Q: The feature that stands out on this target, a polymerase beta nucleotidyltransferase domain-containing protein from Burkholderiales, is an aspartate on a strand, with more aspartates close by. An antibody Fv is docked over it. These are the sequences.
Target: MSQPKDFGLSQRALDALRALFATCGPVRRAIVYGSRAKGNFREGSDIDIALDAPDLPFDALLRLSTQIDDLMLPWQVDLAVVSQIDNPDLLAHIDRVGKVLWKRPAAENSDHAR
Starting antibody, heavy chain then light chain: VH: QVQLQESGAELVRPGASVKLSCKASGYTSTNYFINWVKQRPGQGLEWIGNIFPGNGATNYNQKFKDKATLTVDKSSNTAYIQLSSPTSEDSAVYYCTRKRIGRFYWGQGTTLTVSA VL: DIQLTQSPALMSASPGEKVTMTCSASSSVSTIYWYQQKPRSSPKPWIYLTSILASGVPARFSGSGSGTSYSLTISSMEAEDAATYYCQQNDDGRLTFGGGTKLELK

A model of the two together, with the target as the first chain:
């Protein structure tokens, strides 16, 4: 059966996070891992997010982090960039337990009739 | 990569307020808690509390609520712990630590000695 | 509040012996972190997210567990493994440490 789709977050918090990721062009997916993905979290648990964003500049990551801080969420949001993780066991862990919070829409369905 | 650099060892008299520092570098967003941990000689690790640099929010272990005050200077990415009215019970190594990408990074520790 | 109890508090092992130590949580946690500490040194991250070895940790170490019951295992004791080992959790936004297991070379 599916895991909790809200990860223990309010709909407003989910919408706000997704909106921020949508405005950050290099981000292809945001993947929750850790306790919030496993469903055994507590009030106050961190929100661990792995970003599929191989082209994300460091200054853009910092700006995104600042924008998340400005949401005034009651939990820490810890952003990792998957391409910057050098421990293969951690990458395997994220693949095994991770749940997609947001995914950039696939290539537009519009025709390229030119 | 996160690095945490703590201030140097301190020798203080009982009752003289003391303030220790922890400067973050590498990944320096304000979207993380800085934790403080105490270890007395030959003893285990005790969590004192943490602070969130983005908004200054703090959480304290009840044992330390009247002993420790946590602050942050976010422009310099430096967290501080101030110990009020130190006694010999406060002689310890004080560590700062933070979580980043599933693991904790630790400062080298600051030894505080409270002399008679 | 979550409390962590480590067992045993003190143990000895000869070179080559299998070592297992435990960390019990007072309520379910999602993960446990392990640290190795030698005298006059800061704690060193050893195992994180229950089972992932920190960089430079020898492959003879492993971590396992879930819920309230976690363990650290050394498949074959080496002299350099003599140290104190701490478990830690932060599921509730607070850091809780176990009391430690001191592992001595026999």
């Amino acid at each position: 059966m599916s895991q909790p789709k809200d990860f223990g977050l309010s709909q407003r918090a989910l919408d706000a996070l997704r909106a921020l990721f949508a405005t950050c062009g290099p981000v292809r997916r945001a993947i929750v891992y850790g306790s919030r993905a496993k469903g055994n979290f507590r009030e106050g648990s961190d929100i661990d997010i792995a970003l599929d964003a191989p082209d994300l500049p460091f200054d853009a990551l910092l700006r995104l982090s600042t924008q998340i801080d400005d949401l005034m969420l009651p939990w820490q949001v810890d952003l990792a960039v998957v391409s910057q993780i050098d421990n293969p066991d951690l990458l395997a862990h994220i693949d095994r337990v991770g749940k997609v919070l947001w995914k950039r829409p696939a290539a537009e369905n519009s025709d390229h009739a030119r | 990569q996160v690095q945490l650099q703590e201030s140097g060892a301190e020798l203080v008299r009982p009752g003289a307020s003391v303030k220790l520092s922890c400067k973050a570098s590498g990944y320096t967003s304000t979207n993380y808690f800085i934790n403080w941990v105490k270890q007395r000689p030959g003893q285990g690790l005790e969590w004192i509390g943490n602070i969130f640099p983005g908004n200054g929010a703090t959480n304290y272990n009840q044992k330390f609520k009247d002993k420790a005050t946590l602050t942050v200077d976010k422009s310099s990415n430096t967290a501080y712990i101030q110990l009020s009215s130190p006694t010999s019970e406060d002689s310890a190594v004080y560590y700062c630590t933070r979580k980043r990408i599933g693991r904790f990074y630790w400062g080298q520790g600051t030894t505080l000695t409270v002399s008679a | 509040d979550i409390q962590l109890t480590q067992s045993p508090a003190l143990m000895s092992a000869s070179p080559g012996e299998k070592v297992t130590m435990t960390c019990s949580a007072s309520s379910s946690v999602s993960t446990i972190y392990w640290y190795q500490q030698k005298p006059r040194s800061s704690p060193k991250p050893w195992i994180y997210l229950t089972s992932i070895l920190a960089s430079g940790v020898p492959a003879r170490f492993s971590g396992s567990g879930s819920g309230t019951s976690y363990s650290l295992t050394i498949s074959s004791m080496e002299a350099e493994d003599a140290a104190t080992y701490y478990c830690q959790q932060n599921d509730d936004g607070r850091l809780t440490f176990g009391g430690g297991t001191k592992l001595e070379l026999k």
Which aspartate is it, and what meets it?

A: It is D48, with D46 and D78 nearby, so this part of the site is strongly acidic. In the starting design, heavy-chain K99 forms salt bridges with D46 and D48, while heavy-chain R100 pairs with D78. The light chain sits around target R42, a basic spot. Residues are numbered sequentially along each chain, not by an antibody scheme. The structures and the effects described here are all computed, not measured: likely, but unverified.

Q: Take heavy-chain R100→Q first. What does the arginine do in the template?

A: R100 sits in CDR-H3, where it forms a salt bridge with target D78 and its side chain hydrogen-bonds to the backbone of L79. With glutamine, predicted affinity is far lower, and the template stays as it is. The model gives no reliable placement for this design, so the new contacts are unknown. Glutamine has no charge to offer D78, which may be part of the reason.

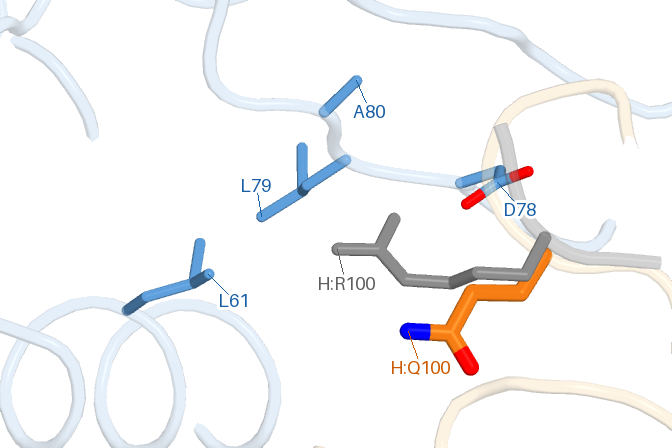
Heavy-chain R100→Q laid onto the earlier design's pose, with the old side chain in gray, the new one in orange and target L61, D78, L79 and A80 in blue. Dashes in these pictures mark polar contacts in a single prediction; the text goes by what most predictions agree on, which may be fewer bonds.

Q: What about its neighbor, heavy-chain K99→L?

A: K99, also in CDR-H3, holds target D46 and D48 through salt bridges. The leucine design is predicted to bind much more weakly, so the template is unchanged. Again the model settles on no trustworthy pose. The likely reason is charge: leucine is greasy and neutral, a poor partner for aspartates.

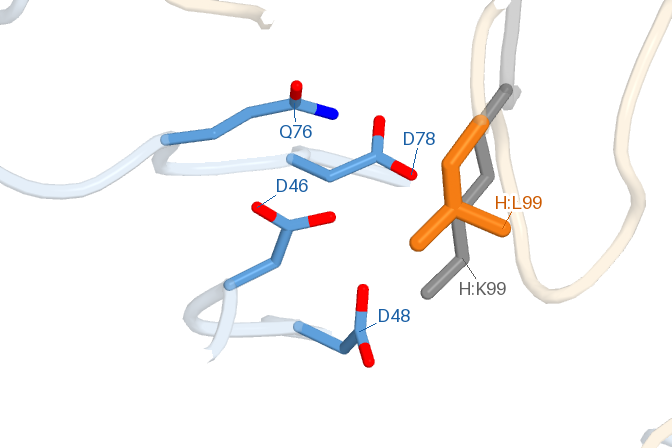
Heavy-chain K99→L, with target D46, D48, Q76 and D78.

Q: Further along the same loop, consider heavy-chain G102→Q.

A: G102 has no side chain and only grazes target Y33 and D78. The edit brings a predicted gain in affinity, and the design with Q102 becomes the template. Glutamine now packs against Y33 and hydrogen-bonds to D48, probably because it supplies a polar side chain where there was none. Elsewhere, heavy-chain Y32 picks up contacts with Q76 and D78, while K99 keeps D46 but loses its salt bridge with D48.

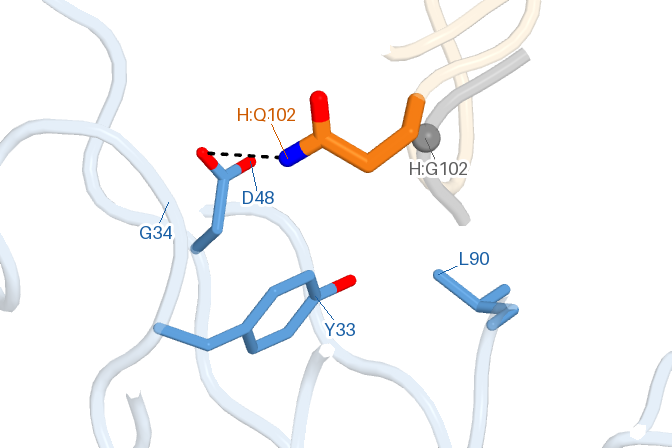
Heavy-chain G102→Q, with target Y33, G34, D48 and L90.

Q: Now heavy-chain R100→Q again, on the template that carries Q102. What is at stake?

A: The same contacts as before: the salt bridge with target D78 and the hydrogen bond to the backbone of L79. This time predicted affinity is about level with the template, which stays in place. Q100 makes only slight contact with D78. The lost charge pairing therefore seems to cost little in this setting, and the contacts don't show why the same edit fares so differently here.

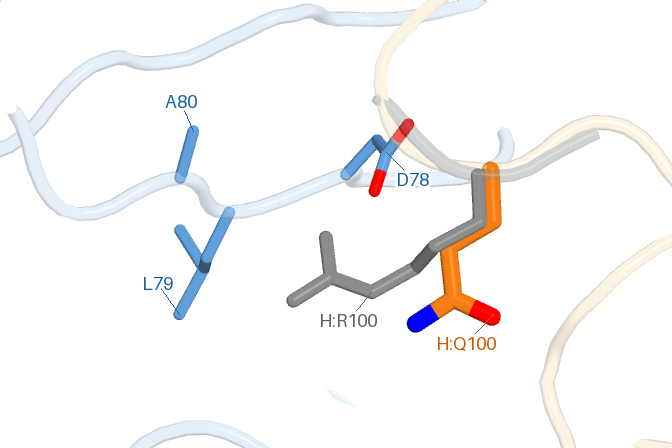
Heavy-chain R100→Q in the Q102 template, with target D78, L79 and A80.

Q: Moving to the light chain, what about G93→S in CDR-L3?

A: Light-chain G93 lies lightly against target G44. With serine, the design is predicted to bind more tightly, and it becomes the template. S93 itself touches G44 and D46 only lightly. Other contacts shift: light-chain D92 packs against R42, the backbone of light-chain S30 bonds to N40, and heavy-chain Y27 reaches L61, but heavy-chain Y32 gives up Q76 and D78. Serine's small polar side chain may suit this spot, though its own contacts are too faint to explain the gain.

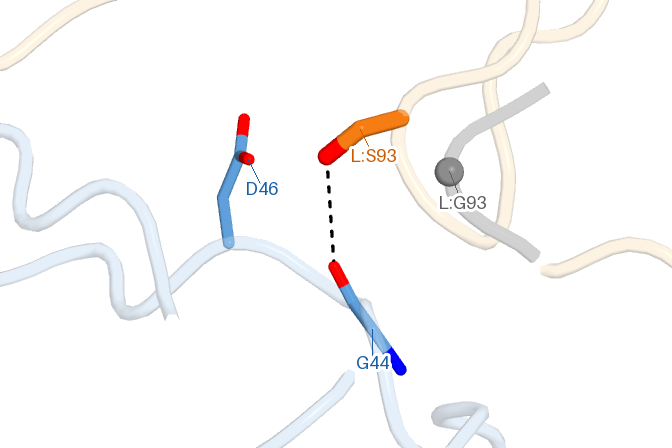
Light-chain G93→S, with target G44 and D46.

Q: Next is heavy-chain F33→T, in CDR-H1.

A: F33 meets target Q76 through a hydrogen bond from its backbone; its ring has no steady contact. Threonine gives a predicted loss in affinity, and the template keeps F33. T33 retains the backbone bond and adds one from its side chain to Q76, yet the antibody settles in a different pose. An extra hydrogen bond evidently doesn't make up for that shift, and the contacts give no clearer cause.

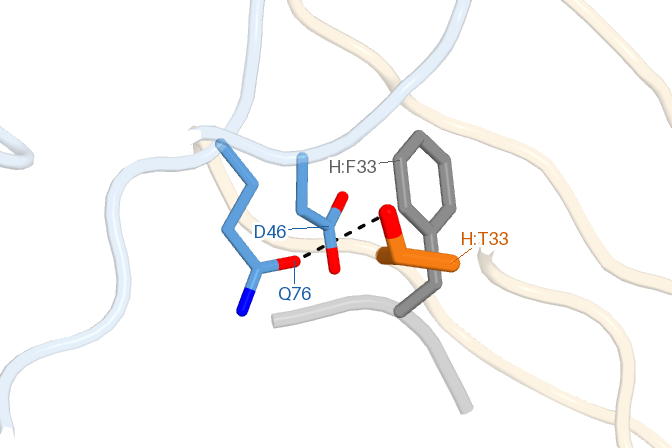
Heavy-chain F33→T, with target D46 and Q76.

Q: Two edits come together here: heavy-chain R103→I and F104→Y, at the end of CDR-H3.

A: Neither R103 nor F104 has a steady contact with the target. Predicted affinity is higher for the pair, and both edits are carried into the template. I103 and Y104 don't settle on the target either; the one change at the interface is that heavy-chain Y32 packs against Q76 again. Any benefit is probably indirect, and the two edits can't be credited separately.

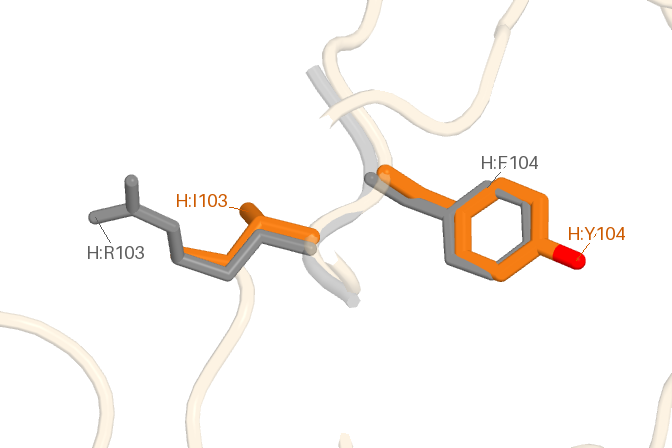
Heavy-chain R103→I and F104→Y, with no target residue close enough to be drawn.

Q: Another pair, in CDR-H2: heavy-chain F52→Q with G54→S.

A: F52 packs against target Q76, and G54 just brushes M72. The design is predicted to bind about as well as the template, which is kept. Q52 swaps the packing for a hydrogen bond to the backbone of L73, while S54 has only light contact with D69 and M72. Heavy-chain F33 now packs on Q76, and light-chain I52 loses H93. One type of contact appears to stand in for another, though the pair hides what each edit does.

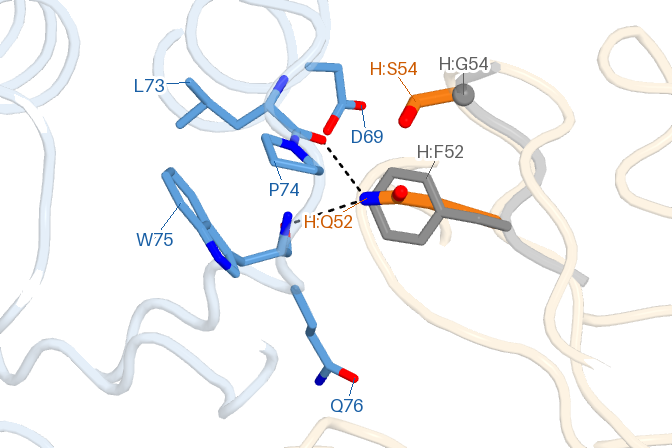
Heavy-chain F52→Q and G54→S, with target D69, L73, P74, W75 and Q76.

Q: And heavy-chain F52→I alone?

A: The starting point is the same, F52 packed on target Q76. There is no clear change in predicted affinity, so the phenylalanine stays in the template. I52 also packs against Q76, and the neighboring CDR-H1 residues rearrange their contacts with that same glutamine. An aromatic ring doesn't seem essential here, since a smaller hydrophobic side chain covers the same residue.

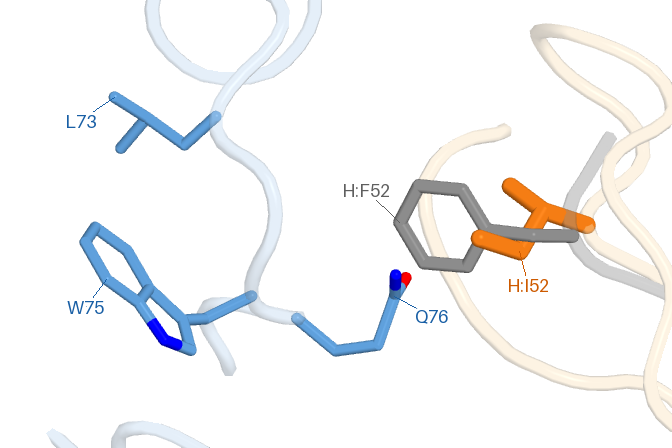
Heavy-chain F52→I, with target L73, W75 and Q76.

Q: Back on the light chain, S28→D in CDR-L1 puts an acid near target R42.

A: S28 reaches R42 through its backbone, not its side chain. Predicted affinity is essentially unchanged, and the template keeps serine. D28 makes the same backbone hydrogen bond, with no salt bridge to R42 in the model. That probably explains the small effect: the contact that matters here doesn't depend on the side chain. Heavy-chain S29 loses a hydrogen bond to D69, while Y27 and F33 gain packing.

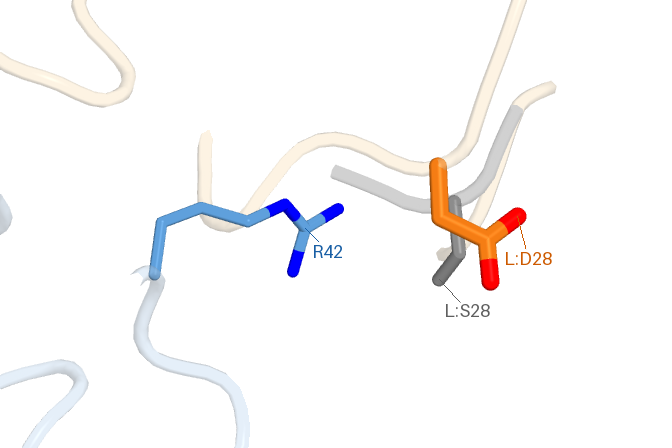
Light-chain S28→D, with target R42.

Q: Heavy-chain R100→Q comes up once more, now with S93, I103 and Y104 in the template.

A: R100 still pairs with target D78 and hydrogen-bonds to the backbone of L79. The glutamine design is predicted to be on a par with the template, which keeps arginine. Q100 again only skims D78, but heavy-chain Y32 packs on D78 and the backbone of Q102 bonds to it. Those neighboring contacts may offset the missing charge.

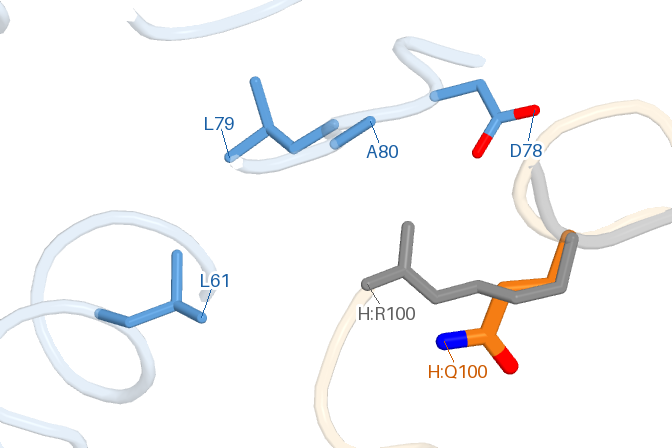
Heavy-chain R100→Q in the updated template, with target L61, D78, L79 and A80.

Q: Heavy-chain N31→Y, in CDR-H1: what does the asparagine touch?

A: N31 packs against target D69, on a helix, and its backbone hydrogen-bonds to the same residue. Tyrosine makes no clear difference to predicted affinity, and the template stands. Y31 gives up the backbone bond but packs on both D69 and M72. The larger aromatic surface may roughly balance the lost bond.

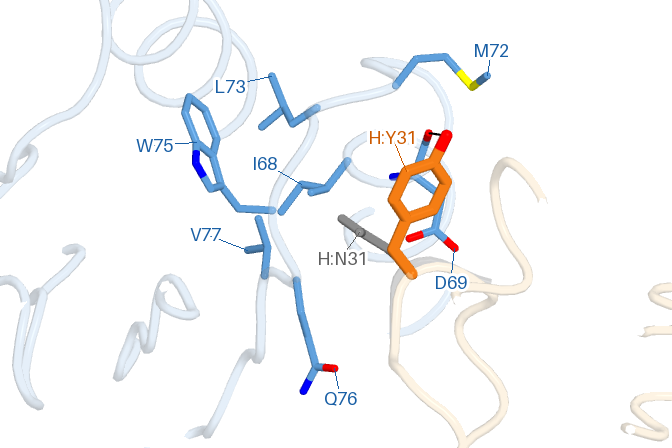
Heavy-chain N31→Y, with target I68, D69, M72, L73, W75, Q76 and V77.

Q: Light-chain D91→E keeps the charge but lengthens the side chain. What does D91 do?

A: This CDR-L3 aspartate packs against target R42 and forms a salt bridge with it. The edit is predicted to leave affinity about where it was, so D91 remains in the template. E91 makes the same packing contact and salt bridge, while light-chain S30 loses its backbone bond to N40. Either acid can evidently answer the arginine's positive charge.

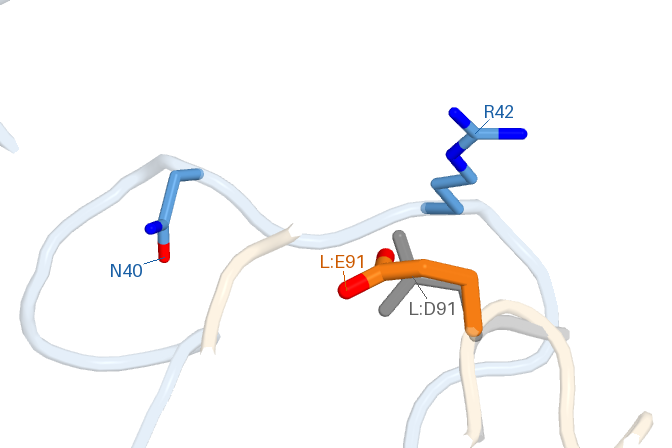
Light-chain D91→E, with target N40 and R42.

Q: Heavy-chain position 33 returns, this time as F33→R.

A: F33 still has just its backbone hydrogen bond to target Q76. With arginine, predicted affinity is higher, and R33 joins the template. The backbone bond remains, and the new side chain forms a salt bridge with D46. Positive charge beside an aspartate is the likely advantage, one that neither phenylalanine nor threonine can offer. Light-chain S93 now hydrogen-bonds to D46 as well, while heavy-chain N31 loses its backbone bond to D69.

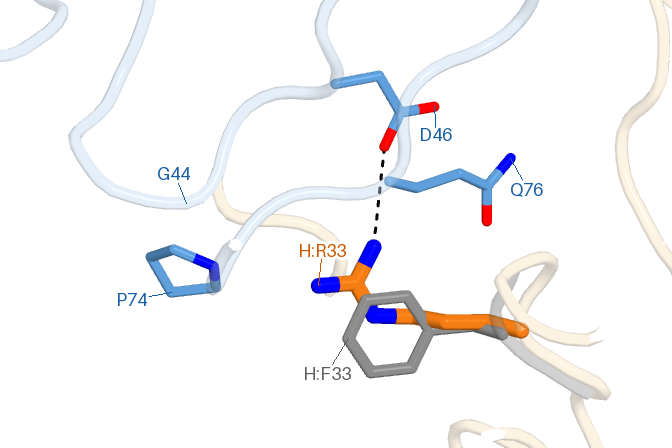
Heavy-chain F33→R, with target G44, D46, P74 and Q76.

Q: What about heavy-chain I101→N, in the middle of CDR-H3?

A: I101 packs against target A80, and its backbone hydrogen-bonds to D78. Asparagine brings a predicted loss, and the template keeps isoleucine. N101 retains both contacts, but the salt bridge between R33 and D46 disappears. A polar side chain is probably also a poorer match for the alanine.

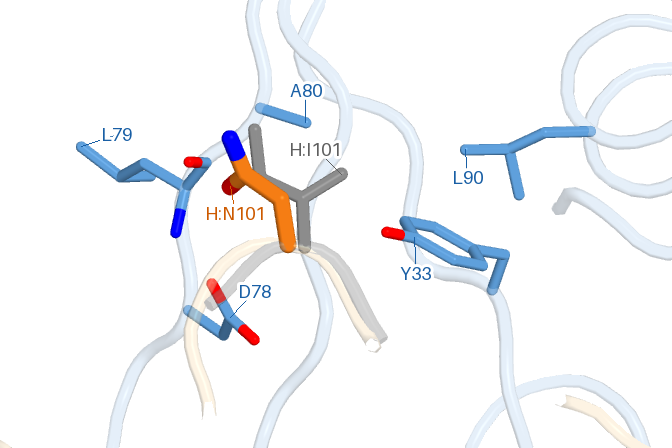
Heavy-chain I101→N, with target Y33, D78, L79, A80 and L90.

Q: Light-chain S93→G reverses an earlier edit. What does the serine do now?

A: Its side chain hydrogen-bonds to target D46 and to the backbone of G44. Even so, predicted affinity barely moves with glycine, and the template keeps S93. G93 bonds to G44 backbone to backbone, and heavy-chain N31 regains its backbone bond to D69. These contacts may make up for the serine's, so its advantage looks dependent on the rest of the design.

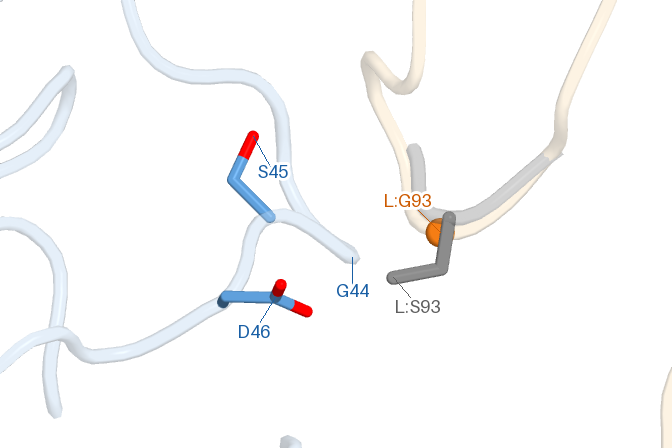
Light-chain S93→G, with target G44, S45 and D46.

Q: Another pair: heavy-chain R100→N with light-chain D92→E.

A: R100 has its salt bridge with target D78 and its bond to the L79 backbone; D92 packs on R42 and hydrogen-bonds to the backbone of G44. Together the edits are predicted to weaken binding, and neither is carried forward. N100 hardly meets D78, and E92 keeps R42 but loses G44. Contacts with S65, D69 and D46 go too. Lost polar contacts probably contribute, but the blame can't be divided between the edits.

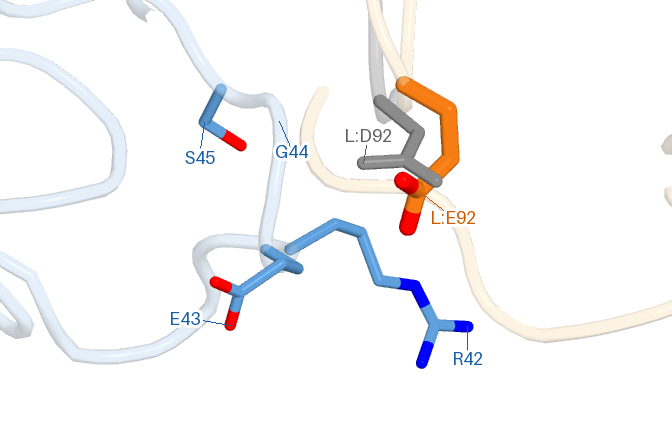
Light-chain D92→E, with target R42, E43, G44 and S45.

Q: And light-chain D92→N alone?

A: D92 starts with the same contacts, R42 and the backbone of G44. Predicted affinity is about equal to the template's, and the aspartate stays. N92 makes both contacts, though heavy-chain K99 loses its salt bridge with D48. The similar size and polarity of asparagine probably let it fill the same role, with no need for a negative charge.

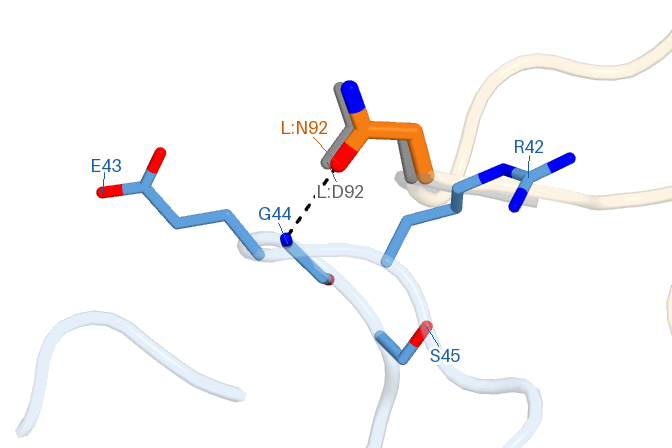
Light-chain D92→N, with target R42, E43, G44 and S45.

Q: Which design comes out best overall, then?

A: It is the template with heavy-chain F33→R, G102→Q, R103→I and F104→Y, plus light-chain G93→S. Its predicted affinity is far higher than that of the starting design.
Best design, heavy chain then light chain: VH: QVQLQESGAELVRPGASVKLSCKASGYTSTNYRINWVKQRPGQGLEWIGNIFPGNGATNYNQKFKDKATLTVDKSSNTAYIQLSSPTSEDSAVYYCTRKRIQIYYWGQGTTLTVSA VL: DIQLTQSPALMSASPGEKVTMTCSASSSVSTIYWYQQKPRSSPKPWIYLTSILASGVPARFSGSGSGTSYSLTISSMEAEDAATYYCQQNDDSRLTFGGGTKLELK

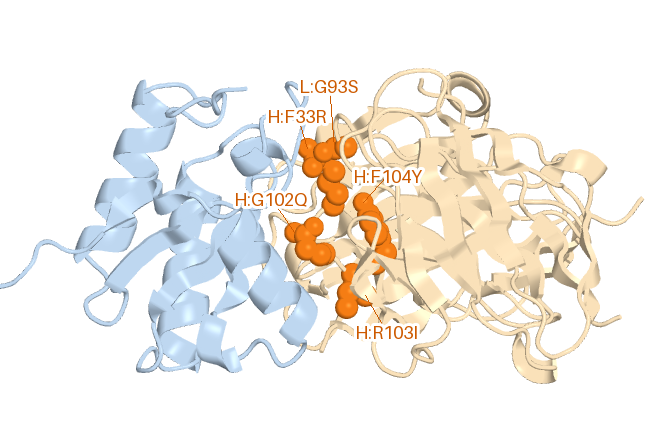
The whole final complex, with the target in pale blue, the binder in pale orange and the side chains that differ from the start as orange spheres.

Q: What does this target want from a binder?

A: The predictions favor positive charge from the heavy chain over the aspartates. K99 faces D46 and D48, and its one replacement, leucine, is costly. R33 adds a salt bridge to D46, where phenylalanine and threonine do less well. R100 pairs with D78, but its value depends on context: glutamine is very damaging in the starting design and tolerated in later ones.

Around those charges, a polar glutamine at heavy-chain 102 suits Y33 and D48, and a hydrophobic isoleucine at 101 suits A80 better than asparagine. Heavy-chain 52 is forgiving, accepting phenylalanine, isoleucine or, alongside S54, glutamine. Position 31 takes asparagine or tyrosine. I103 and Y104 help as a pair, for reasons the contacts don't show.

On the light chain, an acid at 91 answers R42, and either length works; a neutral residue there is untested. Position 92 accepts aspartate or asparagine, while glutamate has appeared only in a weaker pair. Position 93 favors something small, with serine's edge over glycine uncertain. Position 28 works through its backbone, so serine and aspartate do equally well.

The things to avoid, on these predictions, are a greasy residue in place of K99, a polar one in place of I101, and a small neutral one at heavy-chain 33.